# Binder variants against a YCII-related domain-containing protein

The target is a YCII-related domain-containing protein from Sphingomonadales.

Target sequence: MAIFILNLTYVTTDIAEVDALLADHLAWLEAGRGKGHFLAWGRKVPREGGAIIAKGDSREAVEALAATDPFIGGGVAKVDVIEWVPTFLGEGLEALAQ

Starting binder sequence: GGGEEEEQEEEDEKQATQVLGNIGAAKFFMAEGDVEQARKFVKRIRELLRKVSPKVYREYRRKFRRLLRKFRRFRRRMRRKRRRSGSQ

Backbone model:
């Protein structure tokens, strides 16, 4: 399995629309975590989106998974899927190996 | 037999992720310093926990109590900040 960074960028100018979907988005993340798809996630500073660290078998599989994000379906964000091959990992980051 | 247990387990998983999503939202708004939005999601979690199965309730009741303690400390901290800067 490969590592991916899902770079989420809000596309709406009305942050209340994002706020309305946030719990659904986080539920989606927790479900994916339980299935081993998502390793970490967080918000951007400033609040323009977020980033998710994911595992997947292929770019296409991860793109299909990302398309199920309530933020995508709700039209408040877009995602850029970045395949990432770590060349150095510090202590405590062994789950990102390979 | 097994069909009903499987259906209940699926519903429990769905309820658990809904509770976790709303906990995450409350924490998000506490990190943003937004007391009113954080309170909204704390109320949603309380409402969800009244409707979940006994298994999901037992699993998440302690996590919710911990969130409530964090929310109360957060609220006190935000009230103190407003008094210190609200002198104007």
């Amino acid at each position: 399995m490969a590592i991916f960074i899902l770079n989420l960028t809000y596309v709406t100018t009305d942050i209340a629309e994002v706020d309305a979907l946030l719990a659904d988005h986080l539920a989606w993340l927790e479900a994916g975590r339980g299935k081993g798809h998502f390793l970490a996630w967080g918000r951007k500073v400033p609040r323009e989106g977020g980033a998710i660290i994911a595992k997947g078998d292929s770019r296409e599989a991860v793109e299909a998974l990302a398309a199920t994000d309530p933020f995508i379906g709700g039209g408040v964000a877009k995602v850029d899927v970045i395949e990432w091959v770590p060349t150095f990992l510090g202590e405590g980051l062994e789950a990102l190996a390979q | 037999g097994g069909g009903e247990e499987e259906e209940q387990e699926e519903e429990d998983e769905k309820q658990a992720t809904q509770v976790l999503g709303n906990i995450g939202a409350a924490k998000f708004f506490m990190a943003e310093g937004d007391v009113e939005q954080a309170r909204k999601f704390v109320k949603r979690i309380r409402e969800l926990l009244r409707k979940v199965s006994p298994k999901v309730y037992r699993e998440y009741r302690r996590k919710f109590r911990r969130l409530l303690r964090k929310f109360r400390r957060f609220r006190r901290r935000m009230r103190r900040k407003r008094r210190r800067s609200g002198s104007q």

Nothing here was measured in an experiment: all structures and all effects on binding are a model's predictions.

## The surface around target Ala23 and Arg43

The first candidate carries R44Y in helix 2 of the binder, where Arg44 only grazes target Ala23. Predicted affinity decreases sharply, and the starting design remains the current lead. With Tyr44, the model cannot place the binder reliably. So slight a contact does not explain so large a loss, though the arginine's charge or flexibility may matter.

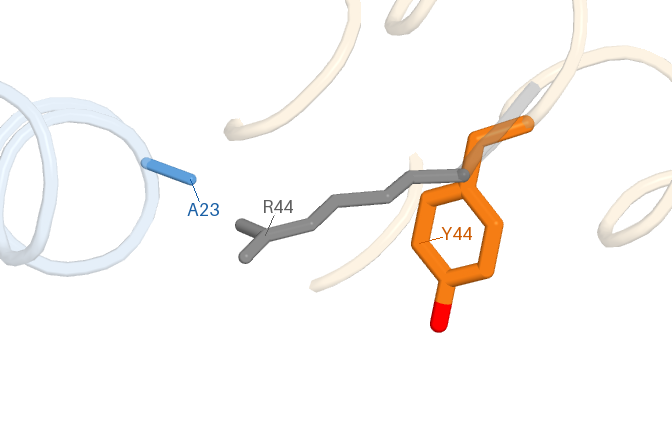
R44Y beside target Ala23, with the old side chain in gray, the new one in orange and the target in blue. Only one of the repeated predictions is pictured each time, with dashes for its possible hydrogen bonds; only those that persist from model to model count as bonds in the text.

In binder helix 1, F28Y adds a hydroxyl to Phe28, whose ring rests against target Leu22, Arg43 and Arg47. The swap is predicted to destabilize the complex severely and is dropped. No dependable binding arrangement emerges. The ring's surroundings may suit a plain hydrocarbon better than one with a polar tip.

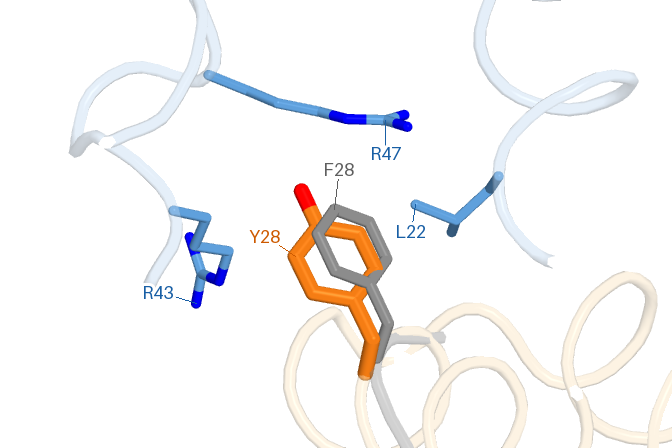
F28Y laid onto the earlier design's pose, with target Leu22, Arg43 and Arg47.

A31E lies one turn further along helix 1, where Ala31 scarcely reaches target Arg43. Computed binding goes up, and this candidate becomes the current lead. Glu31 forms a salt bridge with Arg43, and binder Thr17 gains a contact with target Ala27. The benefit could come from the longer side chain or a small adjustment in fit, and need not come from the charge pair itself.

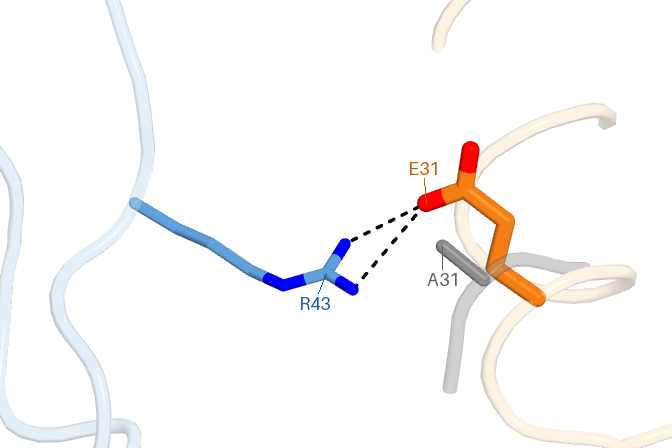
A31E next to target Arg43.

The next swap, A25M, lengthens Ala25, a helix 1 residue that sits against target Ala23. The result is a large predicted loss, so alanine stays. The model finds no convincing placement for the Met25 binder. Methionine is nonpolar like alanine, which suggests that the difficulty is a lack of room.

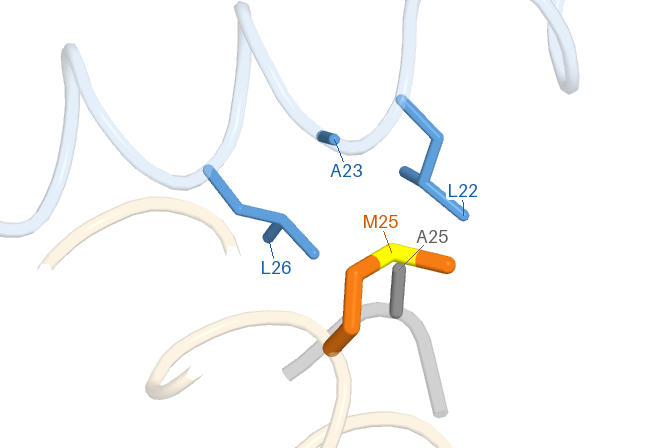
A25M with target Leu22, Ala23 and Leu26.

## The helical face of the target

T17L replaces Thr17 of binder helix 1, which touches target Ala27, Glu30 and Ala31 in the current lead. Predicted affinity increases greatly, and the swap is carried forward alongside A31E. Leu17 lies against target Glu30 and Ala31, without the Ala27 contact. Leucine probably covers the alanine methyl group and the glutamate's carbon stem better than polar threonine does. It also favors helix formation more than a beta-branched residue, which may contribute.

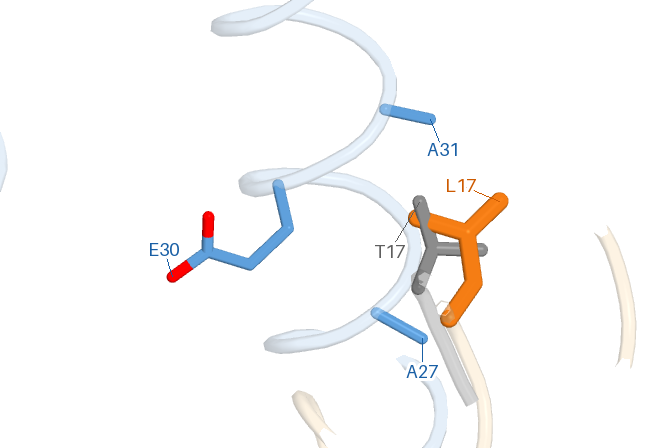
T17L with target Ala27, Glu30 and Ala31.

A25T puts a branched, hydroxyl-bearing side chain in place of binder Ala25, now nestled against target Leu22 and Ala23. Computed binding goes down steeply, and the current lead is unchanged. The binder adopts a different pose, in which Thr25 hydrogen-bonds to the backbone of target Thr68 and touches Pro70. The likely reading is that even threonine fits the original site poorly, and that the new contacts do not compensate.

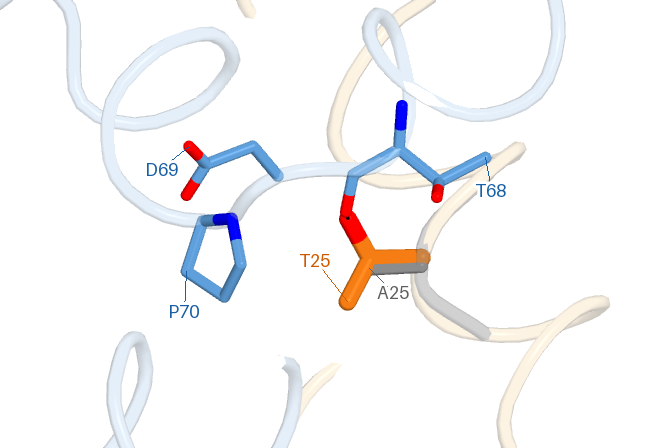
A25T with target Thr68, Asp69 and Pro70, the old binder laid onto the candidate's pose.

In binder helix 2, F41H changes Phe41, which at this stage only brushes target Asp19 and Ala23. The swap is predicted to stabilize the complex, making T17L+A31E+F41H the current lead. His41 keeps just a marginal contact with Ala23, so the contacts do not account for the gain. A smaller, more polar ring may simply be better suited to the rim of the interface.

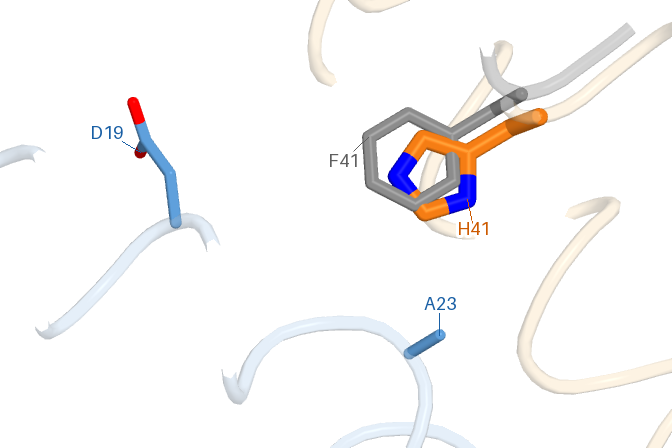
F41H near target Asp19 and Ala23.

A25K introduces a long, positively charged side chain where the methyl group of binder Ala25 meets target Leu22 and Ala23. A large predicted loss follows, and the candidate is set aside. Its position on the target is left uncertain. Methionine, threonine and lysine differ widely in chemistry but are all larger than alanine, so crowding is the simplest shared explanation.

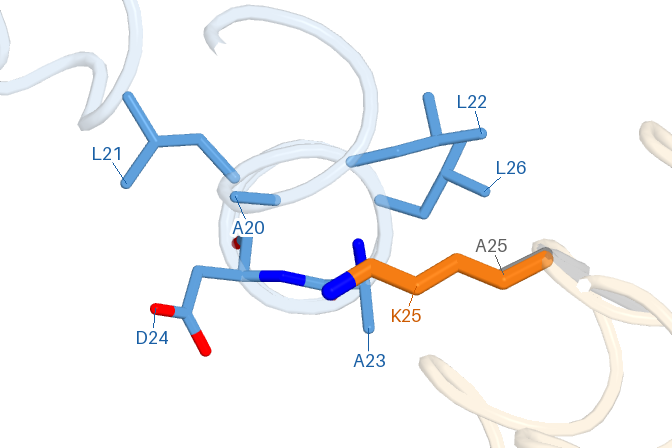
A25K laid onto the earlier design's pose, with target residues including Leu22, Ala23 and Leu26.

G21I adds a branched side chain at Gly21 of binder helix 1, which makes glancing contact with target Ala23, Leu26 and Ala27. Predicted affinity decreases sharply, and glycine is retained. The model gives no trustworthy complex for Ile21. Glycine's sparse contacts may mark a spot where the two helices pass too closely to admit a side chain.

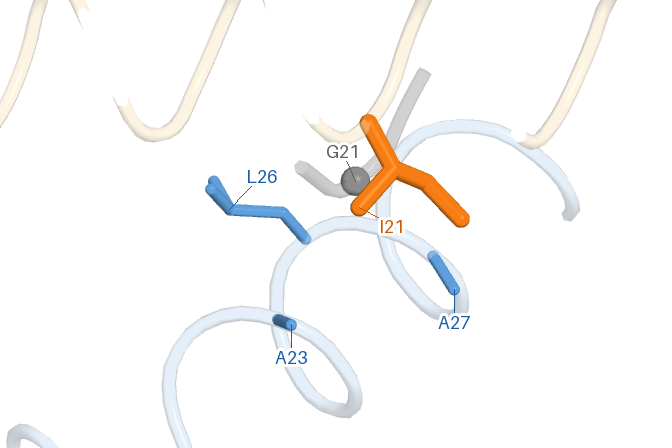
G21I facing target Ala23, Leu26 and Ala27.

## Around the target's charged side chains

E31Q removes the charge from binder Glu31, a salt-bridge partner of target Arg43, while preserving its approximate shape. Computed binding is essentially unchanged, and the current lead keeps Glu31. Gln31 makes no persistent contact with the target. The salt bridge therefore appears dispensable, perhaps because binder Glu32 already pairs with the same arginine.

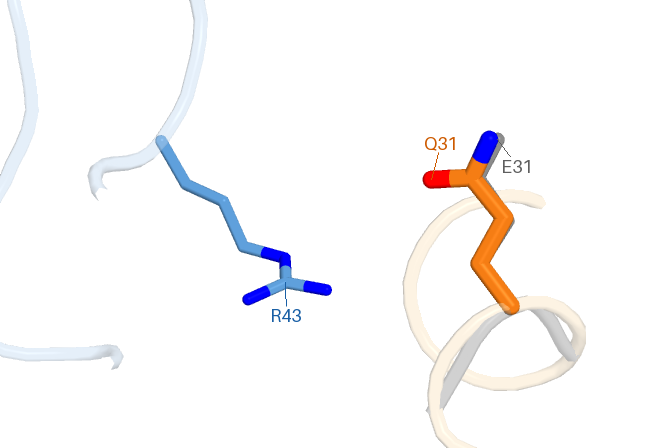
E31Q beside target Arg43.

L20P places proline in binder helix 1 at Leu20, which leans on target Glu30. The swap is predicted to destabilize the complex strongly and is not kept. Pro20 still touches Glu30, but binder Leu17 loses its own contact with that residue. Proline lacks the backbone amide hydrogen that a regular helix needs, so a local distortion could plausibly displace Leu17, one turn away.

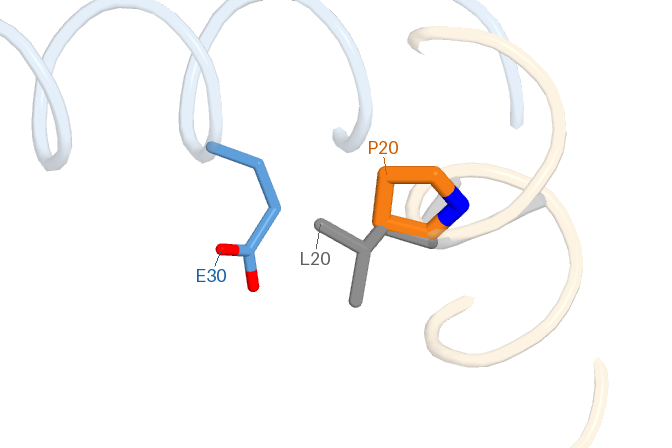
L20P with target Glu30.

Q37K gives a positive charge to Gln37 of binder helix 2, a residue just within reach of target Asp19. Predicted affinity stays about level, and the swap is not carried forward. Lys37 both lies against Asp19 and forms a salt bridge with it. At the edge of an interface, the cost of shedding water and restraining a flexible lysine may cancel the attraction.

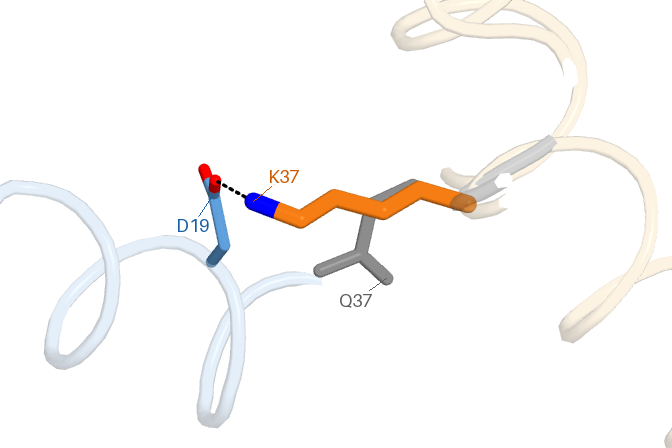
Q37K next to target Asp19.

F28Y is now applied to the current lead, where binder Phe28 still contacts target Leu22, Arg43 and Arg47. Computed binding goes down, though less steeply than when this swap is made in the starting design, and Phe28 stays. Tyr28 preserves those contacts and adds a hydrogen bond to Arg47. The bond apparently does not repay the cost of accommodating the hydroxyl, and phenylalanine is favored in both backgrounds.

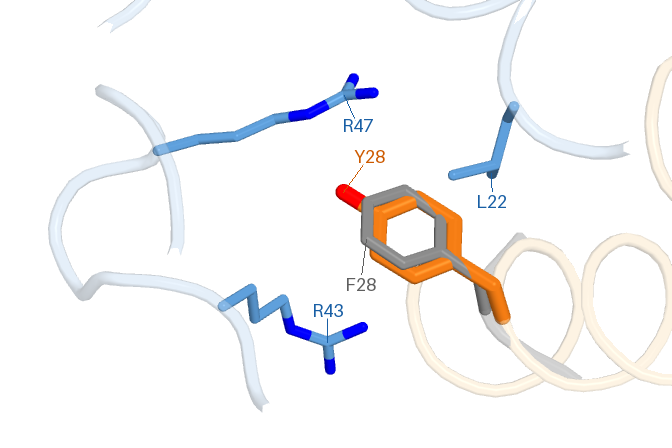
F28Y among target Leu22, Arg43 and Arg47.

E31W exchanges binder Glu31, with its salt bridge to target Arg43, for a large aromatic residue. There is no clear predicted gain or loss, so Glu31 remains. Trp31 rests against Arg43, replacing the charge pair with a packing contact. Since glutamate, glutamine and tryptophan fare alike, this position seems to have room for varied side chains longer than alanine, with no single interaction required.

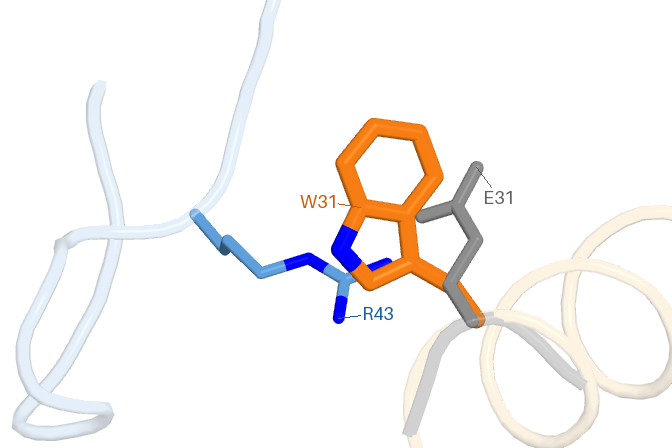
E31W beside target Arg43.

## Binder helix 1 opposite target Ala23 to Glu30

L20D puts a short acidic side chain in place of binder Leu20, which lies along target Glu30. The candidate shows a large predicted loss and is discarded. Asp20 still touches Glu30, but now brings two negative charges close together. Repulsion is a likely cause, compounded by the loss of nonpolar surface. Aspartate and proline are also both poorer helix formers than leucine.

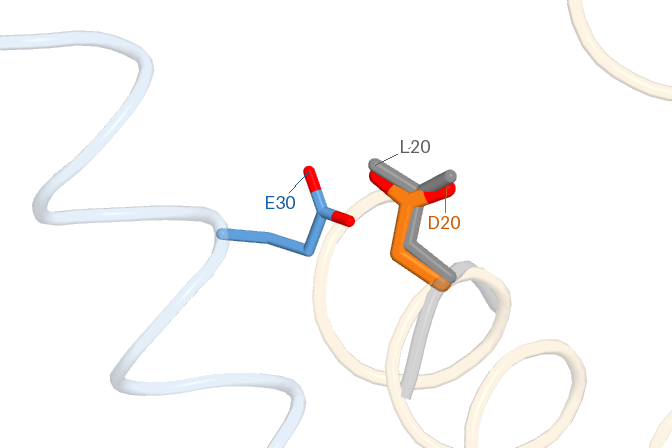
L20D next to target Glu30.

G21A adds a single methyl group to binder Gly21, which skims target Ala23, Leu26 and Ala27. Predicted affinity decreases, and the current lead stands. Ala21 makes fuller contact with these residues, but binder Ala25 loses its contacts with target Leu22 and Ala23. The methyl group probably acts as a wedge between the helices, which would also fit the larger predicted loss with isoleucine.

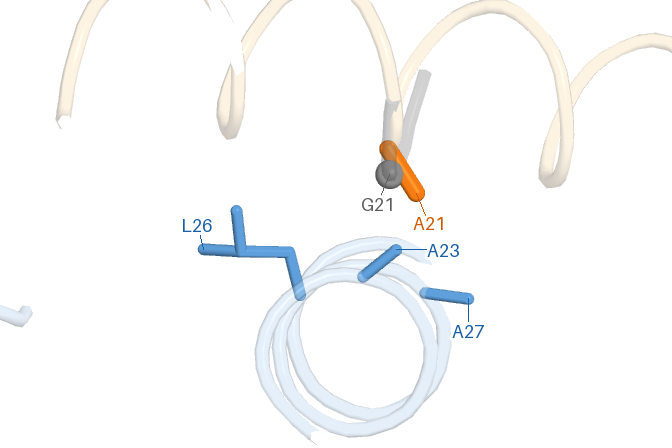
G21A with target Ala23, Leu26 and Ala27.

## The interface as a whole

The best design in the series is T17L+A31E+F41H. Its predicted affinity is far higher than that of the starting binder, and its interface is modelled with confidence.

Final binder sequence: GGGEEEEQEEEDEKQALQVLGNIGAAKFFMEEGDVEQARKHVKRIRELLRKVSPKVYREYRRKFRRLLRKFRRFRRRMRRKRRRSGSQ

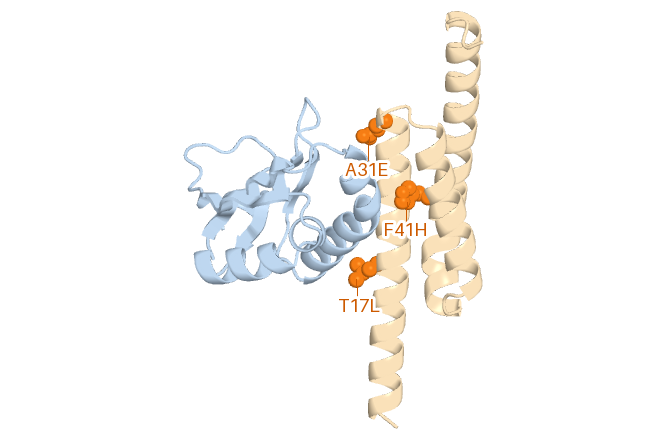
The whole final complex, with the target in pale blue, the binder in pale orange and the side chains changed by T17L+A31E+F41H as orange spheres.

The predictions favor a binder whose helix 1 carries the interface with a largely nonpolar face. Leucine suits binder position 17, against target Glu30 and Ala31, and position 20, against Glu30. Further along, binder Phe28 covers target Leu22, Arg43 and Arg47, while Phe29, which is not varied here, meets target Asp19 and Leu22. Between these groups the predictions favor very small residues, Gly21 and Ala25, which presumably let the helices lie close together.

The periphery is more permissive in places. Binder Glu31 and the unvaried Glu32 both pair with target Arg43, but glutamine or tryptophan serves about equally at position 31. In helix 2, histidine is preferred to phenylalanine at position 41, lysine offers no clear advantage at 37, and arginine is strongly preferred to tyrosine at 44 despite its minimal contact.

The changes to avoid in the binder are added bulk at positions 21 and 25, proline or a negative charge at 20, and a hydroxyl on the ring at 28. On this target, the predictions favor a close fit along an intact helix more consistently than an extra hydrogen bond or salt bridge.